# Mutating an antibody Fv against a DUF3168 protein

The target was a DUF3168 domain-containing protein from unclassified Gammaproteobacteria.

Target sequence: MTKTRYPDLEIYIKAPELDLVADTITAILGPVSWSKTPSLYQGLATTDQGSSEVILQTRAYKAFTSIWLKANISTWDTDLDFALALSAQLSNEIRCSIDSWQEQEGDAPDLWWRLLDGAQKKVQWG

Starting Fv, with each chain numbered sequentially: VH: QVQLVESGGGLVKPGGSLRLSCAASGFTFSRYEMSWVRQAPGKGLEWVGRIKSKDEDATTDYAAPVKGRFTFSRDDSKNTLYLQMSSLKTEDTALYYCTTPLHHRGFPLSPLAYWGQGTLVTVSS VL: DIQMTQSPSSLSASVGDRVTITCRASQSIFSFLNWYQQKPGKAPKFLIYAADLLAGGVPSRFRGSGSGTDFTLTISSLQPEDFATYYCQQTVELPYTFGQGTKVEIK

Predicted structure:
């Protein structure tokens, strides 16, 4: 099966503890050098595929913190793969788009994956 | 095709009022934050403010020079953004653009991807 | 407010030239910088977001770089359609300020 690899990864996590998210990313992705403010963590992540910024922004949408890996240096191909990896470590609700953001402009359907309590469901988010 | 069309610009005296409209089509308007950016004749771009989507309570933020004088609103049933201007000053003379980001949910890095043609507001004695 | 200062304010160049425009923020904006192109009588067109990510359909001769306070837009081989005014914008904190612009003119 050929699997589309996204050039960047972006997922959303509800009301997290930012330090716990940052530590989890370091554990599942690789070493990250963080610069922190109360509302925004900017990190430089390094893997055997290179380096990329990783950005945590609180209240990117309501109580959700966005997690953005600017260049996909990970072992994950899609936002869902990243979301599943994070969901295995954190109990917070996690959401990600079903398709790449960059492929849909102005007309994007508002269906998302919602990961919570071991369940994966499609939800309308918006 | 995403389309934004501004209207309502014109000539007004200092202290006057004016309402601008931005008609949107080609995307799900209700899901998007909308912004106003202005450009004085022969000058650069100036961010005026933004209004968030309805499910973020249509929260507004304004640049300091217009705060208290400009009010944004949106009517999602008409796909229309409004800018109500009052207590207008000569320094408000500009071409007013409505804009919207590339994505309706995103990091604060989301660029202003779609712009209207602008509507000219001239504040002169 | 974060002030964005572009340099130079204008430049003259020939087709095929390498053009470099700088943008400096008054405080760190990390990588939260966008670049826009504006031709006379037209609305701005977004070119680059997050300092170095090209918008869809933007030619690869455009390159963004930088982080922190110092940013650069480079056009590796200037084309006739690239004569325009270029603006940077920060999006790290409200108000989302623009630089004053850099006009690129034909020599």
């Amino acid at each position: 099966m050929t699997k589309t690899r996204y050039p960047d990864l972006e997922i959303y996590i509800k009301a997290p503890e930012l330090d716990l998210v940052a530590d989890t990313i370091t554990a599942i992705l690789g070493p990250v050098s963080w610069s922190k403010t109360p509302s925004l963590y900017q990190g430089l992540a390094t893997t055997d595929q290179g380096s990329s910024e990783v950005i945590l922004q609180t209240r990117a949408y309501k109580a959700f913190t966005s997690i953005w890996l600017k260049a996909n240096i990970s072992t994950w191909d899609t936002d869902l793969d990243f979301a599943l990896a994070l969901s295995a470590q954190l109990s917070n609700e996690i959401r990600c788009s079903i398709d790449s953001w960059q492929e849909q402009e102005g007309d994007a359907p508002d269906l998302w994956w919602r990961l919570l309590d071991g369940a994966q469901k499609k939800v309308q988010w918006g | 095709q995403v389309q934004l069309v501004e209207s309502g610009g014109g000539l007004v005296k200092p202290g006057g009022s004016l309402r601008l409209s931005c008609a949107a089509s080609g995307f799900t308007f209700s899901r998007y934050e909308m912004s106003w950016v202005r450009q004085a004749p022969g000058k650069g771009l100036e961010w005026v403010g933004r209004i968030k989507s309805k499910d973020e309570d249509a929260t507004t933020d304004y640049a300091a020079p217009v705060k208290g004088r400009f009010t944004f609103s949106r009517d999602d049933s008409k796909n229309t953004l409004y800018l109500q201007m009052s207590s207008l000053k000569t320094e408000d003379t500009a071409l007013y653009y409505c804009t919207t980001p590339l994505h309706h949910r995103g990091f604060p890095l989301s660029p202003l991807a779609y712009w209207g043609q602008g509507t000219l507001v001239t504040v002169s004695s | 407010d974060i002030q964005m200062t572009q340099s130079p304010s204008s430049l003259s160049a020939s087709v095929g030239d390498r053009v470099t425009i700088t943008c400096r923020a008054s405080q760190s904006i990390f990588s939260f910088l966008n670049w826009y192109q504006q031709k006379p009588g037209k609305a701005p067109k977004f070119l680059i977001y997050a300092a170095d990510l090209l918008a869809g359909g933007v030619p690869s001769r455009f390159r963004g770089s930088g982080s922190g306070t110092d940013f650069t837009l480079t056009i590796s081989s200037l084309q006739p359609e690239d004569f325009a005014t270029y603006y940077c914008q920060q999006t790290v904190e409200l108000p989302y300020t623009f630089g004053q612009g850099t006009k690129v003119e034909i020599k």

Every structure and binding effect described here was computed, not measured.

## The heavy H1 and H2 loops and light L1

In the first round, heavy E56R came out far behind the starting design in the prediction. This H2 glutamate had rested against target Tyr61, and the arginine variant could not be placed reliably. A positive charge near target Lys62 may have been unwelcome.

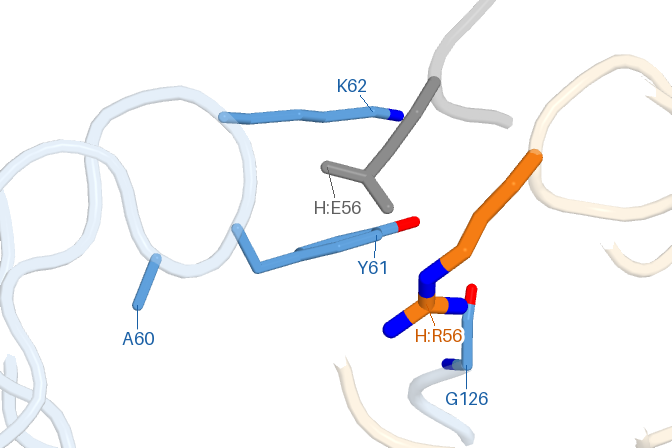
Heavy E56R beside target Tyr61 and Lys62, with the old side chain gray, the new one orange and target residues blue. Throughout, dashed lines are the polar contacts of just the one model drawn; the text follows the consensus of the predictions, so the two can differ.

Light F30Y was predicted to weaken binding. The L1 phenylalanine had lain against target Leu40 and Gln42. The tyrosine complex was too uncertain to interpret, though its hydroxyl may have lacked room or a partner.

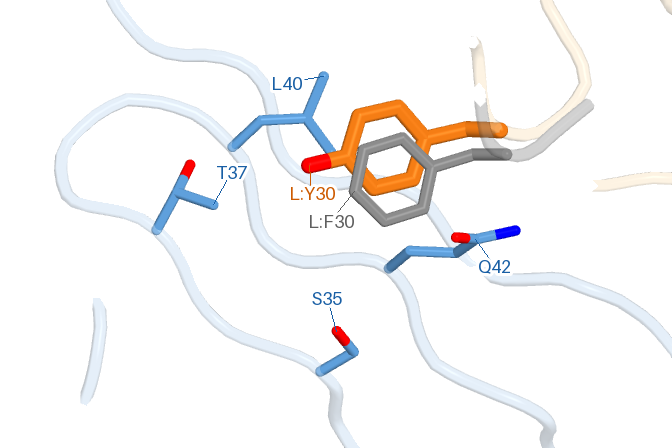
Light F30Y near target Leu40 and Gln42.

Heavy F27G scored level with the parent. The H1 ring had only grazed target Asp107, so glycine gave up little directly, although heavy Arg105 lost contact with target Trp112. Phe27 stayed.

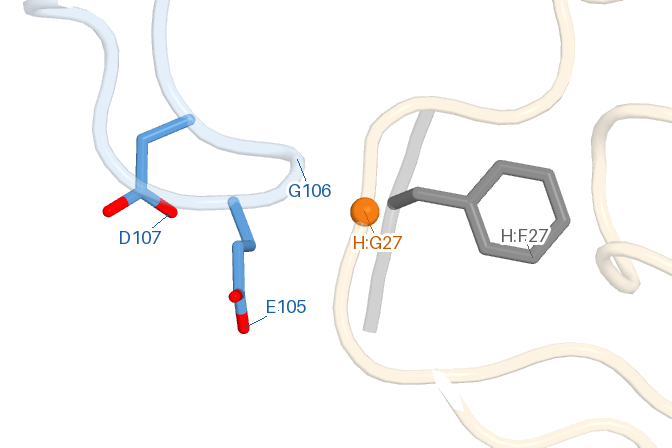
Heavy F27G near target Gly106 and Asp107.

Heavy D55I brought a predicted loss. The H2 aspartate had hydrogen-bonded to target Tyr61, touched target Gly126 and bonded through its backbone to target Lys62. No dependable complex emerged with isoleucine, whose side chain cannot make the Tyr61 bond.

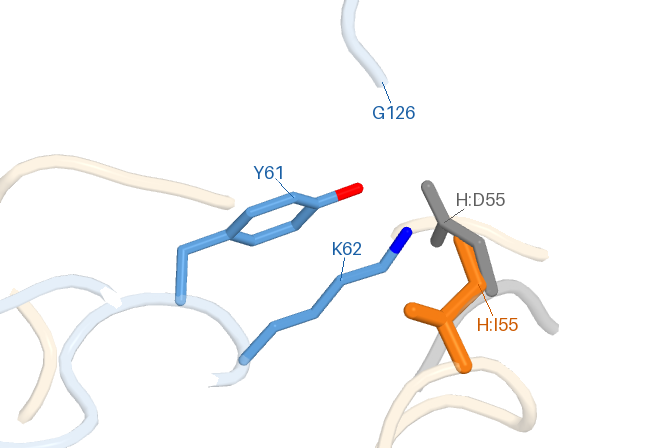
Heavy D55I beside target Tyr61, Lys62 and Gly126.

Heavy T28D was expected to reduce affinity. The H1 threonine had merely brushed target Gly106, and the variant's position was unresolved. Repulsion from the acidic target loop around that glycine was a plausible cause.

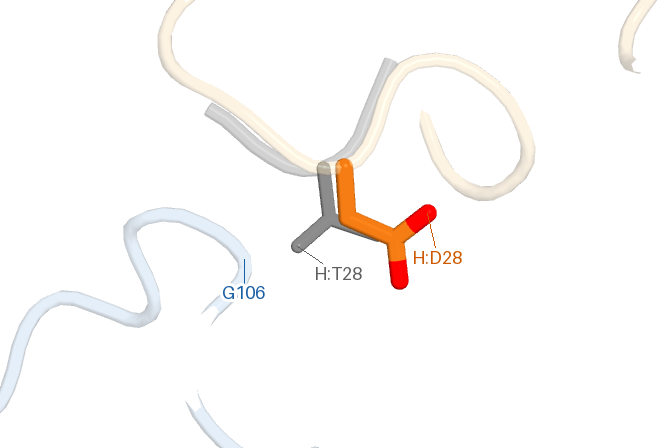
Heavy T28D near target Gly106.

## Around target Ile55, Trp68 and Lys70

The pair heavy L109H/light F32L came out ahead in the prediction and became the parent. In H3, Leu109 had made no lasting contact, whereas histidine reached target Trp68, a natural partner for a ring. Light Phe32 had touched target Leu40 and Ile55, and the smaller leucine kept only Ile55. Neither mutation was tested alone, so the credit could not be divided.

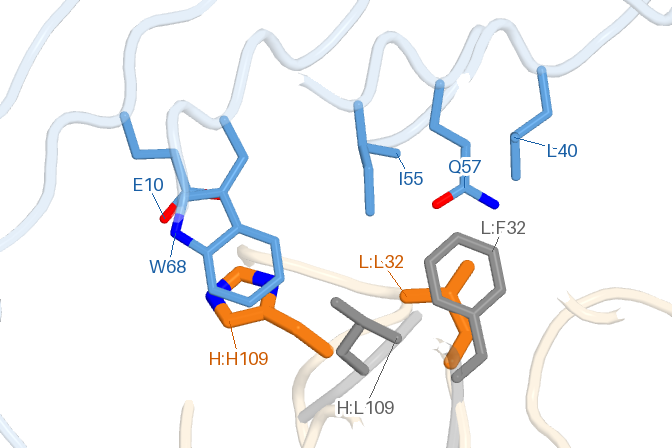
Heavy L109H/light F32L with target Glu10, Leu40, Ile55 and Trp68.

Light S31I gave a predicted gain and was carried forward. Serine had offered a hydrogen bond to target Glu53. Isoleucine instead nestled among target Gln42, Glu53, Ile55 and Lys70, and its backbone bonded to Gln42. Those polar side chains have hydrocarbon stems, and covering them along with Ile55 was apparently worth more than the serine's bond.

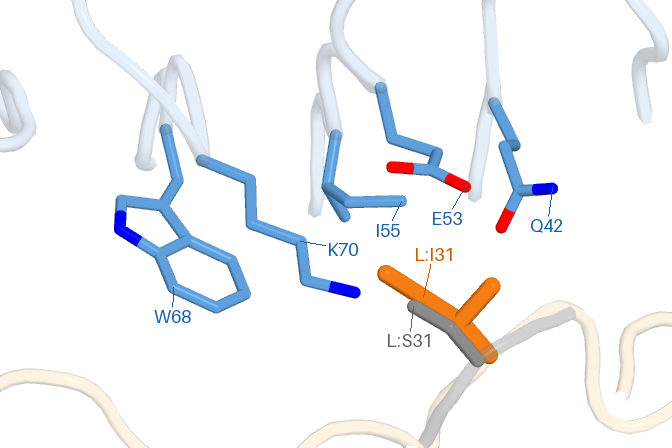
Light S31I among target Gln42, Glu53, Ile55 and Lys70.

Light L53I left predicted binding essentially unchanged. Both isomers leaned on target Trp68 and Lys70, suggesting that this L2 site was indifferent to where the side chain branched. The parent kept leucine.

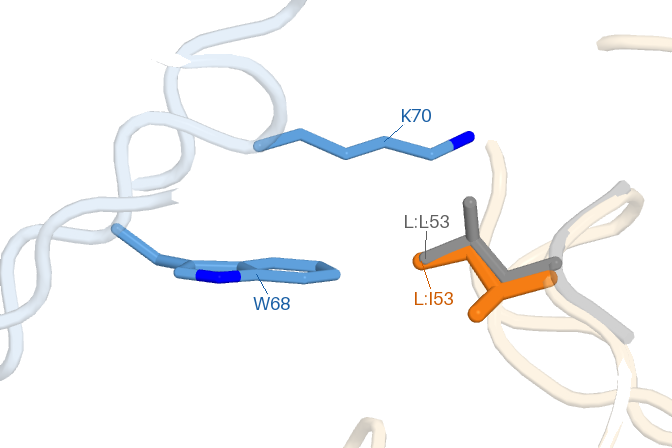
Light L53I against target Trp68 and Lys70.

## Heavy H3 and the light-chain loops

Heavy L102S was predicted to strengthen binding and joined the parent. Leucine had found no consistent partner, and serine only just reached target Glu103. So faint a contact hardly explained the gain, though a small polar residue may have suited this acidic neighborhood better.

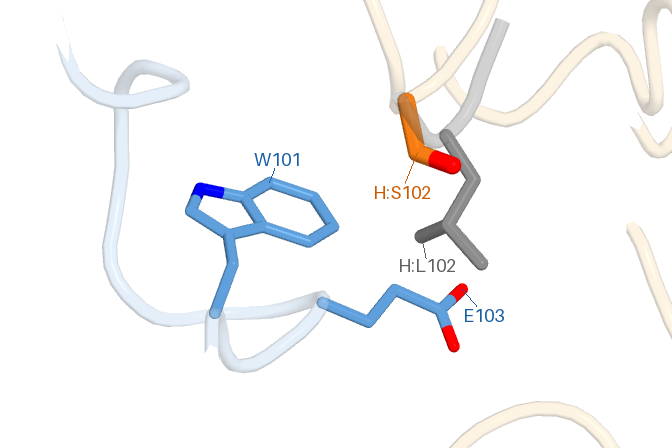
Heavy L102S near target Trp101 and Glu103.

The reversion light I31S scored far below the parent. Serine recovered its bond to target Glu53 but surrendered the isoleucine's packing and the backbone bond to target Gln42. Heavy Phe107 also lost touch with target Trp68. Position 31 had now favored isoleucine over serine in two backgrounds.

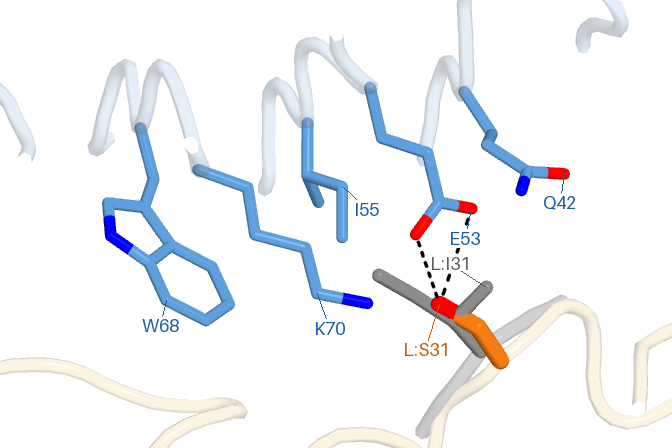
Light I31S among target Gln42, Glu53, Ile55 and Lys70.

With light L32I, the prediction hardly moved. Leucine by then only skimmed target Leu40 and Gln57, and isoleucine similarly skimmed Leu40 and Ile55. The Fv shifted, however. Heavy Arg31 traded contact with target Asp110 for a bond to the target Pro109 backbone, and heavy Tyr32 met target Asp107. Heavy Arg105 left target Tyr61 and Trp112 for the target Asp8 backbone. These exchanges seemed to cancel, and Leu32 stayed.

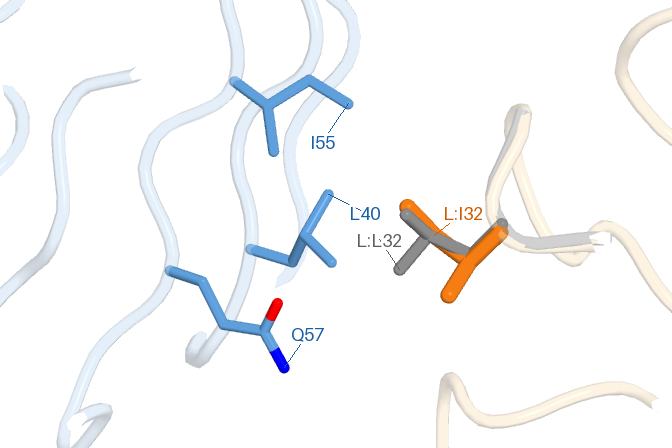
Light L32I near target Leu40, Ile55 and Gln57.

Heavy S102G/light I31P produced a large predicted loss. No trustworthy complex remained to compare with the serine's faint contact or the isoleucine's broad one. Proline lacks a backbone NH and may have disrupted the bond to target Gln42, while glycine may have loosened H3. Either or both could have been responsible.

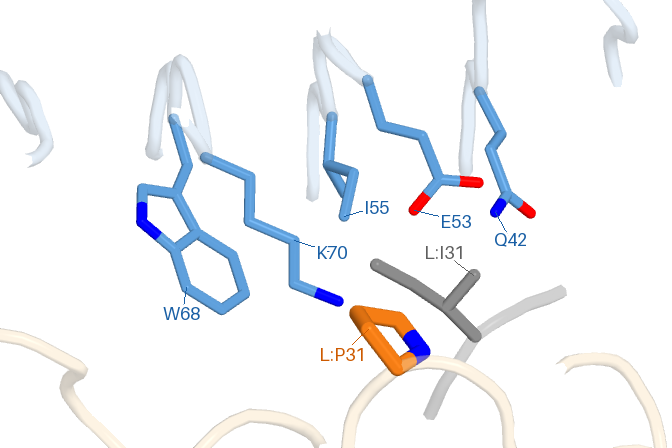
Light I31P, from the paired mutation, near target Gln42, Glu53, Ile55 and Lys70.

Light D52N scored about even with the parent and was not kept. A salt bridge to target Lys70 became a hydrogen bond, so a neutral acceptor appeared to serve as well as a charge.

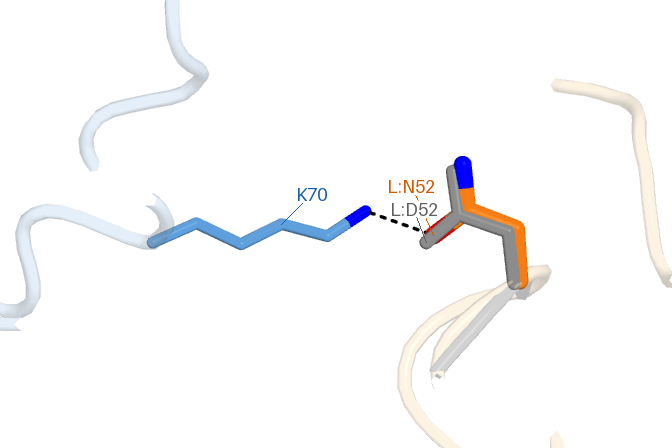
Light D52N beside target Lys70.

Heavy R105T made no appreciable difference to predicted affinity. Threonine preserved the arginine's contacts with target Tyr12, Tyr61, Trp112 and Trp125 and added a hydrogen bond to Tyr12. Elsewhere, heavy Asp55 met target Lys62, heavy His103 met target Trp112, and heavy His104 bonded to the target Trp125 backbone. The extra contacts brought no net benefit, and arginine remained.

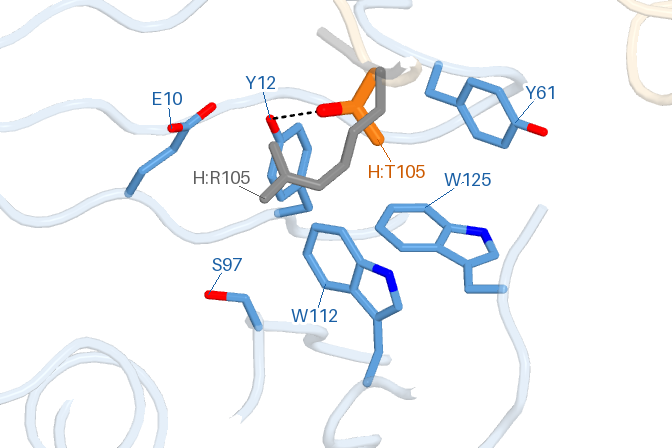
Heavy R105T among target Tyr12, Tyr61, Trp112 and Trp125.

Heavy F107M was likewise neutral in the prediction. Phenylalanine had touched target Ile55 and Trp68. Methionine kept Trp68, lost Ile55 and bonded through its backbone to target Glu10. A flexible hydrophobic chain could apparently stand in for the ring, but Phe107 was retained.

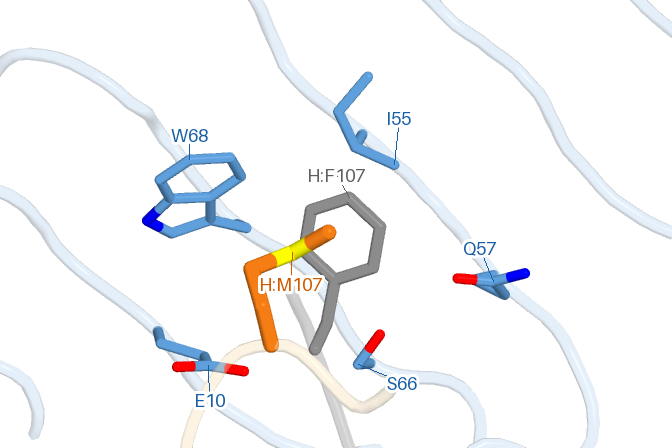
Heavy F107M near target Glu10, Ile55 and Trp68.

Heavy H103F was expected to enhance affinity and was adopted. Histidine had rested on target Trp101, whereas phenylalanine lay against target Gly106 and Asp107, where glycine leaves the backbone accessible to a flat ring. Heavy Arg31 gained a salt bridge to Asp107, while heavy Arg105 lost target Tyr61 and heavy Phe107 lost target Trp68. A closer grip on the acidic loop probably outweighed those losses.

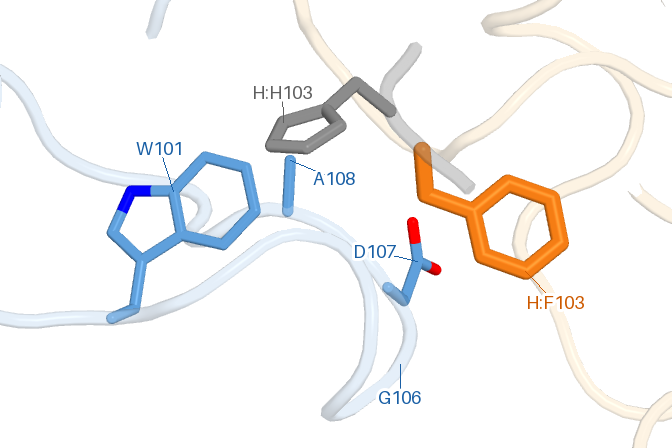
Heavy H103F near target Trp101, Gly106 and Asp107.

Light A50E fell far behind in the prediction. The L2 alanine had sat against target Trp68 with its backbone bonded to target Lys70. The glutamate variant had no credible placement. Despite the nearby lysine, a long charged side chain probably did not fit against the indole.

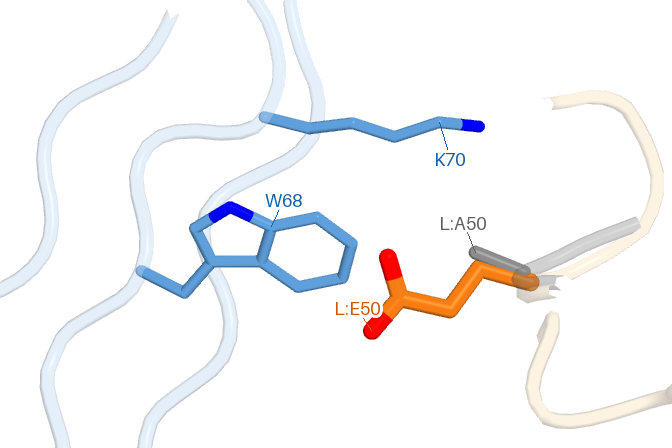
Light A50E, overlaid on the parent's pose, beside target Trp68 and Lys70.

## The whole interface

The best design combined heavy L102S/H103F/L109H with light S31I/F32L. It scored far above the starting Fv, and its interface was modelled with confidence.

Final Fv: VH: QVQLVESGGGLVKPGGSLRLSCAASGFTFSRYEMSWVRQAPGKGLEWVGRIKSKDEDATTDYAAPVKGRFTFSRDDSKNTLYLQMSSLKTEDTALYYCTTPSFHRGFPHSPLAYWGQGTLVTVSS VL: DIQMTQSPSSLSASVGDRVTITCRASQSIFILLNWYQQKPGKAPKFLIYAADLLAGGVPSRFRGSGSGTDFTLTISSLQPEDFATYYCQQTVELPYTFGQGTKVEIK

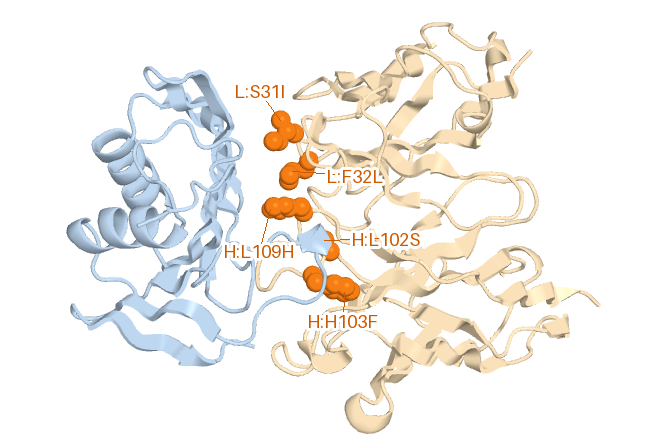
The final complex, with the target pale blue, the Fv pale orange and side chains that differ from the start as orange spheres.

On the target's strands, the predictions favored close hydrophobic coverage. Light Ile31 had the strongest support, lying among target Gln42, Glu53, Ile55 and Lys70. Light Phe30 covered target Leu40 and its neighbors. Target Trp68 was surrounded by light Tyr49, Ala50 and Leu53 and by heavy His109, which also hydrogen-bonded to target Glu10.

Along the target's acidic loop, they favored small polar Ser102 and aromatic Phe103 in the heavy chain. Heavy Thr28 and Tyr32 donated hydrogen bonds to target Asp107, and heavy Arg31 paired with both Asp107 and Asp110. Near target Tyr61 and Lys62, acidic heavy Asp55 and Glu56 were preferred over the replacements tried.

Heavy positions 27, 105 and 107 and light positions 32, 52 and 53 each tolerated a substitution without predicted gain. The predictions argued against a positive charge at heavy 56, a hydrophobic residue at heavy 55, an acid at heavy 28 or light 50, tyrosine at light 30 and serine at light 31. Proline at light 31 and glycine at heavy 102 were disfavored together but never tested apart.